Client: The target is a gamma carbonic anhydrase family protein from Floccifex porci.

Target sequence: MIVSYRNRKPIVKGRIAQNCTIIGNVKIEEDASIWYGAVLRGDTCSITIEKNANVQDNVVIHTDPGYPVVVSKNVSVGHGAILHGCFIDENTVIGMNAVLLNGCHIGKSCIIGANALVSEGMIIEDNSIAVGIPCKVIKKISEQQSIQNLENAKEYVQLSKELLEEL

Starting minibinder: GMTPRERLQAANAELEELAAKDKGRYVYPFEVEDKDGETFEVVMLRNATSDNPRMKELVEEIRALIRELQ

Predicted complex (target, then binder):
Amino acid sequence: MIVSYRNRKPIVKGRIAQNCTIIGNVKIEEDASIWYGAVLRGDTCSITIEKNANVQDNVVIHTDPGYPVVVSKNVSVGHGAILHGCFIDENTVIGMNAVLLNGCHIGKSCIIGANALVSEGMIIEDNSIAVGIPCKVIKKISEQQSIQNLENAKEYVQLSKELLEEL
Amino acid sequence: GMTPRERLQAANAELEELAAKDKGRYVYPFEVEDKDGETFEVVMLRNATSDNPRMKELVEEIRALIRELQ
């Protein structure tokens, strides 16, 4: 469901599930995918889902004034994650059911563990594996894990062509 | 006195200038719609850090001004 707010209609160049909800100031770039039951509400600030990124089932994305959400190129956002006013840099995997709070910044090529809580304003440096409540960096990502992150994003692009409609 | 919109433009200009002098520091643009339905571009830090107090102040000021204008 695509919903306009204050004359802002979501711009969708990627693929979305019929039962997702996308509201207002949201941009979905080429080959990005928004999956079943996800809610992206860009009513207070912008949401940008960059090329090849995937926003998986039942993910919720919301913002606050001055806290836009950017999901950068080749990012995978796992099922049920909650992204609120955060920035996620390229080639990162956000574990299922993780919660990312206002002003946090996840660097390039990271893995955020399932069910992790990334606190307000927290910075996770590039190439980190971070887990827990509250989230803590536990080690550096390996080259193989970084390659697997990219392959996961590519697999979701292909899967979206098979399962999701283009608008 | 400066209007909130003028203060936002000044804060954005200073943030861009400081980011340009700090090698490896980048900004990203996003659109904001004010109360009157006018859209304008705002920049924010792409690779945020806590090691530059002035940039941190500008980021918080920009956030507060956006809230005031919306």

Consultant: All structures and binding outcomes here are computed predictions, not measurements.

Client: In the first trial, does binding go down after the binder mutations Y26P, E33N and I66V?

Consultant: No, predicted binding goes up, and this becomes the running best. On the binder's first strand, Glu33 only grazes target Arg6 and Arg8, whereas Asn33 rests against Arg6 and hydrogen-bonds to Arg8. On the second helix, Val66 keeps isoleucine's contact with target Pro65 and adds Gly66. Loop position 26 makes no lasting contact either way. Binder Tyr28 also gains hydrogen bonds to target Ser46 and Thr48. No single mutation can take the credit.

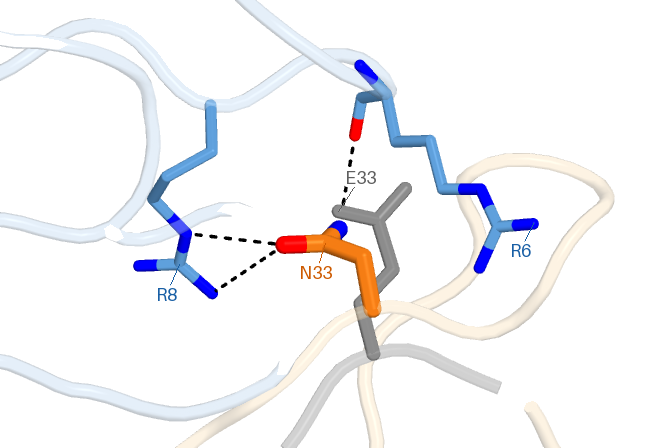
E33N beside target Arg6 and Arg8, with the old side chain gray, the new one orange and target residues blue. Dashes in these pictures mark polar contacts in a single prediction; some don't hold up in repeat predictions, and the text doesn't count them.

Client: Keeping those, does binding rise after E31R, R46Q and A48M?

Consultant: No, it is predicted to fall sharply, with no reliable placement on the target. In the running best, binder Glu31 forms a salt bridge with target Arg8, and binder Arg46 with target Glu50. Reversing one charge and removing the other probably costs these pairings. Methionine may also crowd the spot where the binder's small Ala48 meets target His105 and Ile123.

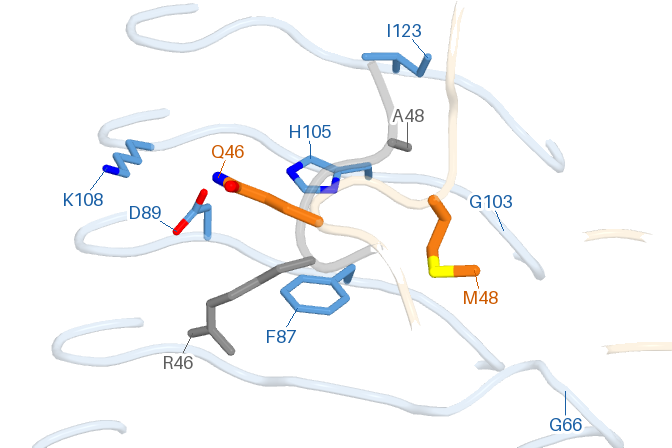
R46Q and A48M, overlaid on the earlier pose, near target Phe87, Asp89, His105 and Ile123.

Client: How do A48Y, R63Y and R67F change binding?

Consultant: They severely erode predicted binding, leaving the pose uncertain. On the binder's second helix, Arg63 normally hydrogen-bonds to the backbone of target Gly66, while Arg67 lies against target Pro65. Rigid rings may be unable to follow that loop as flexible arginines do, and tyrosine may be too large to replace binder Ala48.

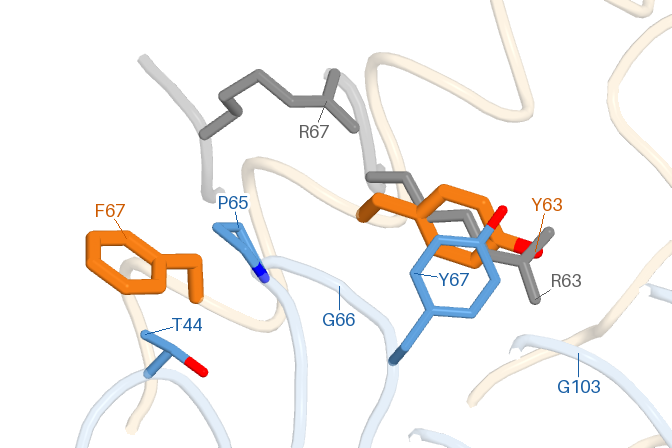
R63Y and R67F near target Pro65, Gly66 and Tyr67.

Client: Do G37D, L45E and V66H improve or worsen binding?

Consultant: They greatly worsen it in the prediction, and no convincing complex emerges. On the binder's second strand, Gly37 skims target Arg6 and Asn7, and Leu45 skims target Phe87, so little direct contact is at stake. The added charges might disturb that strand, or histidine might fit poorly where binder Val66 meets target Pro65 and Gly66.

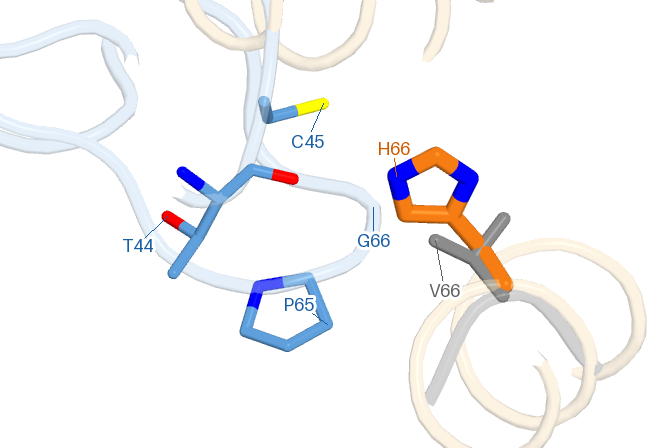
V66H, overlaid on the earlier pose, near target Thr44, Cys45, Pro65 and Gly66.

Client: Does combining R46E and V66T raise binding?

Consultant: It doesn't; expected binding drops steeply, and the new contacts cannot be trusted. Glutamate replaces the binder arginine that pairs with target Glu50, putting a negative charge near target Asp89 too, so repulsion is plausible. Threonine keeps valine's shape but brings a hydroxyl to the nonpolar contact with target Pro65.

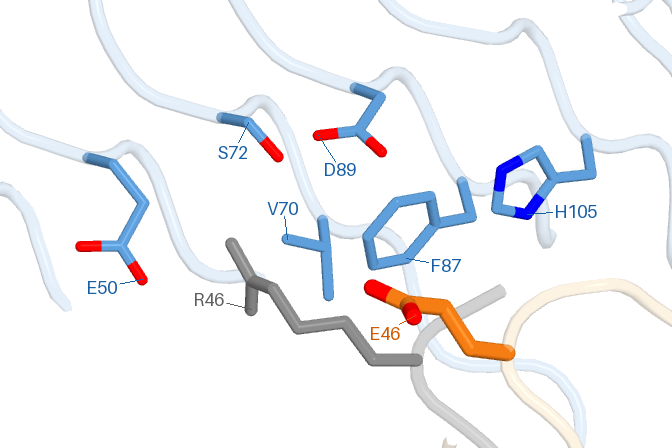
R46E near target Glu50, Ser72, Phe87 and Asp89.

Client: What do F40V, V42F and R46K do to affinity?

Consultant: They raise predicted affinity and join the running best. Binder Val42 has no stable contact, but Phe42 reaches from the second strand to target Cys45, Gly66 and Pro68, perhaps filling a gap. Lys46 gives up arginine's links to target Glu50 and Ser72, keeps Phe87, touches His105 and forms a salt bridge with Asp89. Position 40 stays off the interface. Binder Asn47 gains a hydrogen bond to target His105, while binder Tyr28 loses those it had gained.

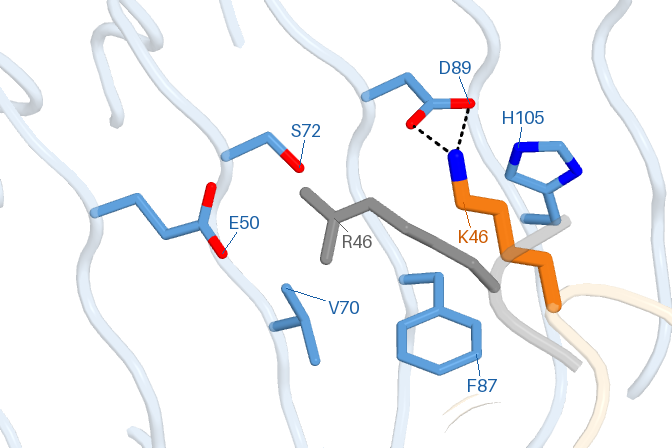
R46K among target Glu50, Phe87, Asp89 and His105.

Client: From there, does binding go down with E31V, N33Y and R63Y?

Consultant: Yes, modelled binding goes far down, without a dependable pose. Valine cannot reproduce binder Glu31's salt bridge to target Arg8. The tyrosines replace Asn33, which hydrogen-bonds to target Arg6 and Arg8, and Arg63, which hydrogen-bonds to target Gly66 and Tyr67. Disturbing these polar anchors together is the likely problem.

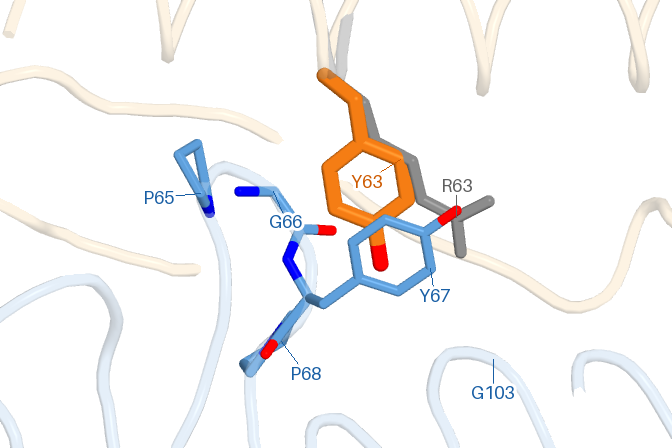
R63Y, overlaid on the earlier pose, beside target Pro65, Gly66, Tyr67 and Pro68.

Client: Does binding rise after F30V, E31W and D34Y?

Consultant: No, it falls heavily in the prediction, and the binder's position is unresolved. Binder Phe30 covers target Pro68, Val70 and Phe87, a hydrophobic patch that valine is probably too short to span. Tryptophan removes the charge facing target Arg8. Binder Asp34 has only a glancing contact with target Arg6 to lose.

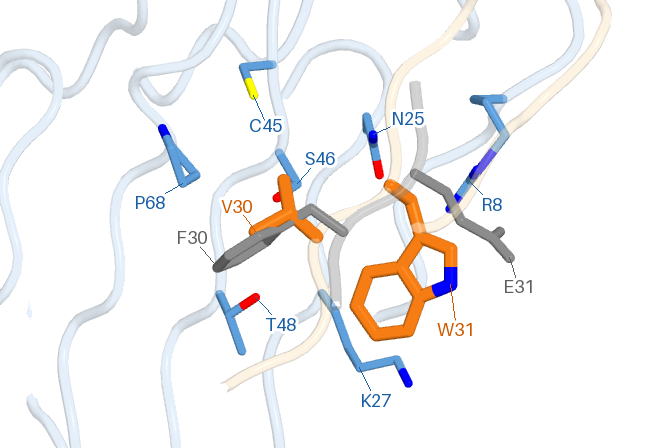
E31W and F30V near target Arg8, Asn25, Cys45 and Pro68.

Client: Briefly, how do F42I, R63I and Q70K change binding?

Consultant: They erode predicted binding badly, with no credible docking. Isoleucine lacks the broad ring that binder Phe42 lays against target Cys45, Gly66 and Pro68, and it cannot supply binder Arg63's side-chain hydrogen bonds. Lysine may also upset the bond from the binder's terminal Gln70 to the backbone of target Thr44.

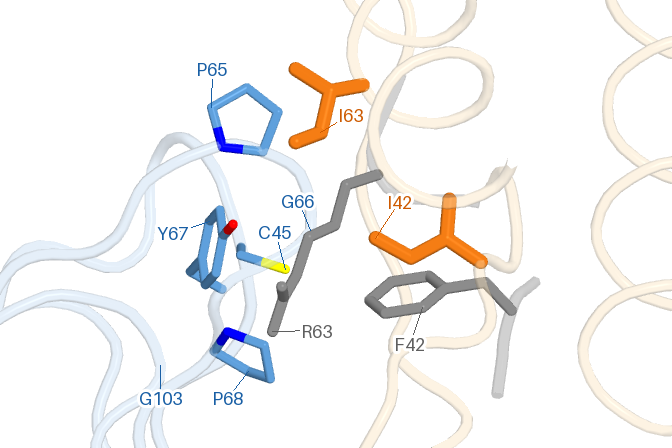
R63I and F42I near target Cys45, Gly66, Tyr67 and Pro68.

Client: Is binding better or worse with K46Q, N47L and V66F?

Consultant: Much worse, as computed, and the pose is too doubtful to read. In the binder's loop, glutamine removes the charge paired with target Asp89, and leucine's side chain cannot hydrogen-bond to target His105 as asparagine's can. Phenylalanine may be too bulky for valine's place against target Pro65.

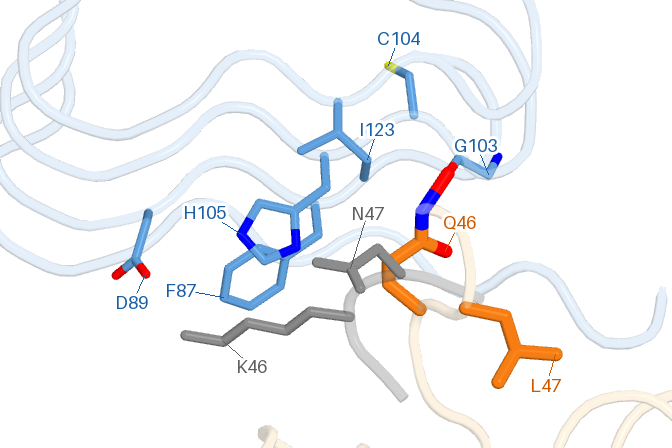
K46Q and N47L near target Phe87, Asp89, His105 and Ile123.

Client: Say whether Q9E with M55L raises binding.

Consultant: It does in the prediction, and both are carried forward. Binder position 9 is in the first helix and 55 in the second, and neither holds a target contact before or after. An effect on the binder's own fold is possible, but the contacts don't explain the gain.

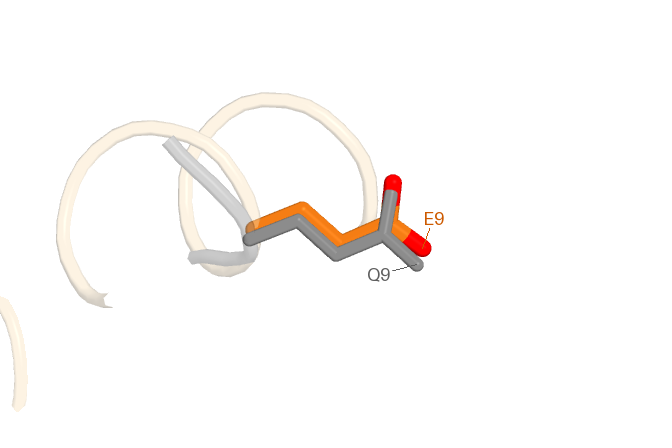
Q9E, with no target residue close enough to be drawn.

Client: What happens to affinity with D34Y and T39W?

Consultant: Predicted affinity is greatly reduced. Binder Thr39 hardly reaches target Arg8, while Trp39 lies against Arg8, Asn25, Asp43 and Thr44 and hydrogen-bonds to the Arg6 backbone. Tyr34 loses aspartate's faint touch on target Arg6. Meanwhile, binder Asn33 loses its hydrogen bond to target Arg8, and binder Glu31's bonds rearrange. The large ring may disrupt a polar network worth more than the contacts it adds.

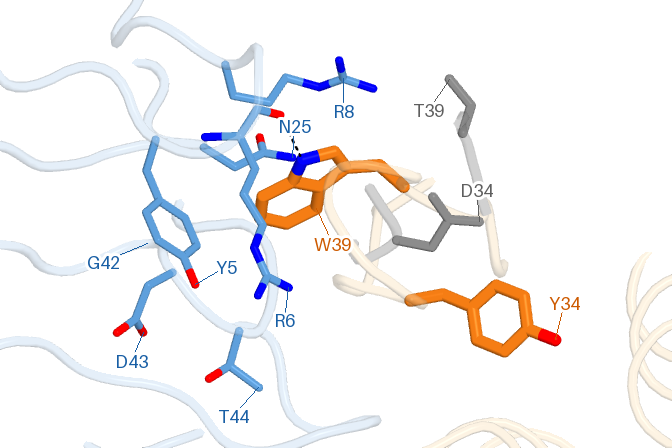
T39W and D34Y near target Arg6, Arg8, Asn25, Asp43 and Thr44.

Client: Does binding go down after N12S, E16A and T39I?

Consultant: Yes, it is expected to go down a long way. Positions 12 and 16, in the binder's first helix, stay clear of the target. Ile39 settles against target Arg8, but binder Asn33 loses its hydrogen bond there, and binder Arg63 loses its bond to the target Gly66 backbone. Either isoleucine or the altered helix could be shifting the fit.

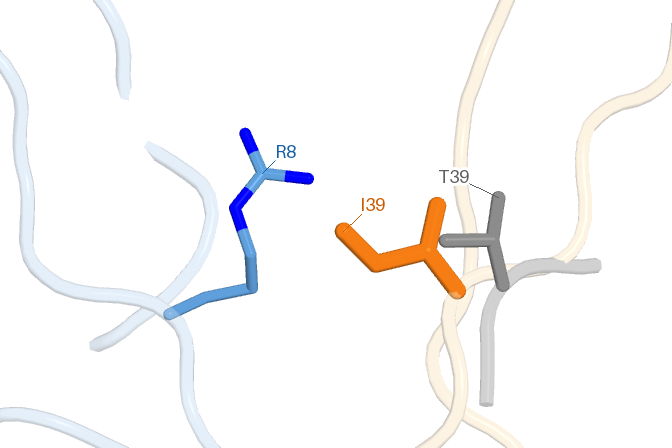
T39I beside target Arg8.

Client: Determine whether binding rises after V32F, K35E and F42V.

Consultant: No, predicted binding falls. Binder Phe32 simply keeps valine's contact with target Cys45, and loop position 35 still only brushes target Arg6. Returning to Val42 gives up contact with target Cys45 and Gly66. Binder Phe30 also leaves target Val70 and Phe87 for Cys45, and binder Glu31 loses its backbone hydrogen bond with target Asn25. A ring at 32 seems no substitute for one at 42.

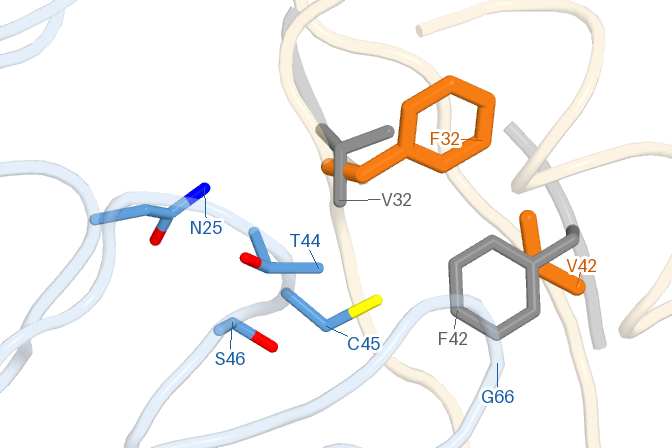
V32F and F42V near target Asn25, Cys45 and Gly66.

Client: How does pairing L8A with T39I change binding?

Consultant: It erodes modelled binding. Position 8 in the binder's first helix remains off the interface, and Ile39, like threonine, only grazes target Arg8 here. Yet binder Phe30 again leaves target Val70 and Phe87, and binder Glu31 loses its bond with target Asn25. Shrinking Leu8 might loosen the fold, though the mutations' effects cannot be separated.

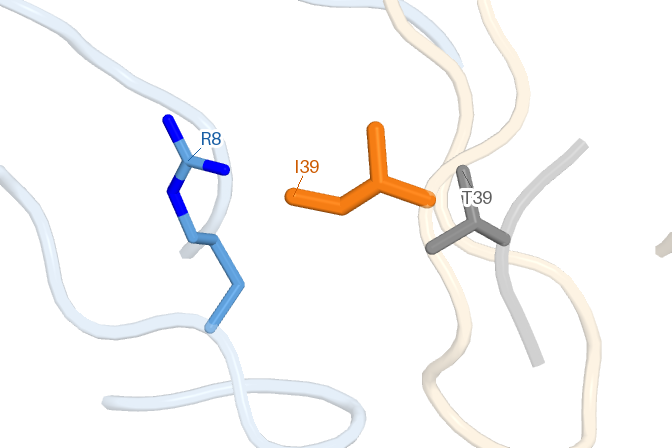
T39I with target Arg8.

Client: Do E31H, N33Y and N47S improve or worsen binding?

Consultant: They worsen predicted binding by a wide margin. Binder His31 keeps the backbone hydrogen bond with target Asn25 but loses the salt bridge to Arg8. Tyr33 still hydrogen-bonds to target Arg8 but no longer rests on Arg6. The shorter Ser47 scarcely reaches target His105, losing asparagine's hydrogen bond and its contact with Ile123. These losses probably add up.

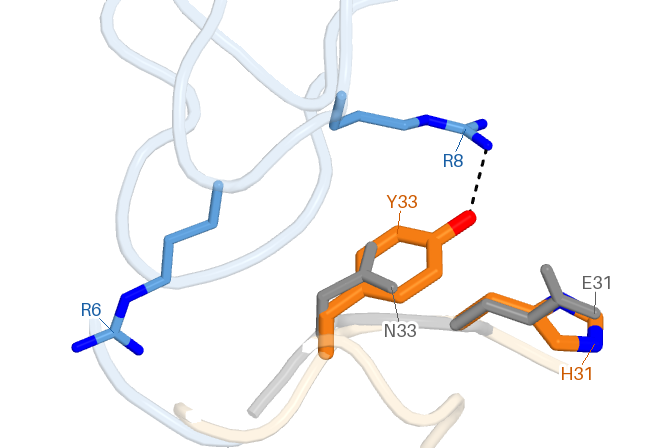
N33Y and E31H beside target Arg6 and Arg8.

Client: Which design is best overall?

Consultant: The one carrying Q9E, Y26P, E33N, F40V, V42F, R46K, M55L and I66V. It is predicted to bind far better than the start, with a confidently modelled interface.

Final sequence: GMTPRERLEAANAELEELAAKDKGRPVYPFEVNDKDGETVEFVMLKNATSDNPRLKELVEEIRALVRELQ

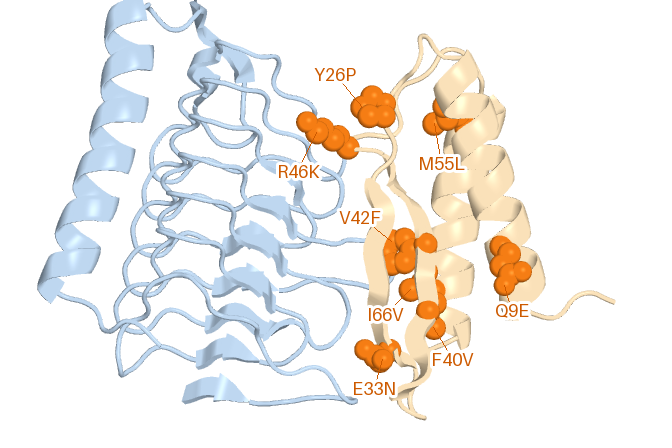
The whole final complex, with the target pale blue, the binder pale orange and side chains that differ from the start as orange spheres.

Client: What does this target want from a binder?

Consultant: The predictions favor a hydrophobic center with matched polar contacts around it, though every trial combines mutations, so individual preferences are inferred. In the center, they favor aromatic rings at binder position 30, against target Pro68, Val70 and Phe87, and at 42, against target Cys45 and Gly66. Compact valines suit 32 and 66, against target Cys45 and Pro65 respectively.

Around these, they favor acidic Glu31 and small, polar Asn33 facing target Arg8, a positive charge at 46 near target Asp89, and Asn47 bonding to target His105. Binder Arg63 and Arg67 hold the target loop from Pro65 to Tyr67, while binder Gln70 bonds to target Arg6 and Thr44.

They disfavor removing or reversing the charges at binder positions 31 and 46, replacing Arg63, adding bulk at 39 or 48, and putting polar or aromatic side chains at 66. Extra contacts appear to be a poor trade when they displace existing hydrogen bonds.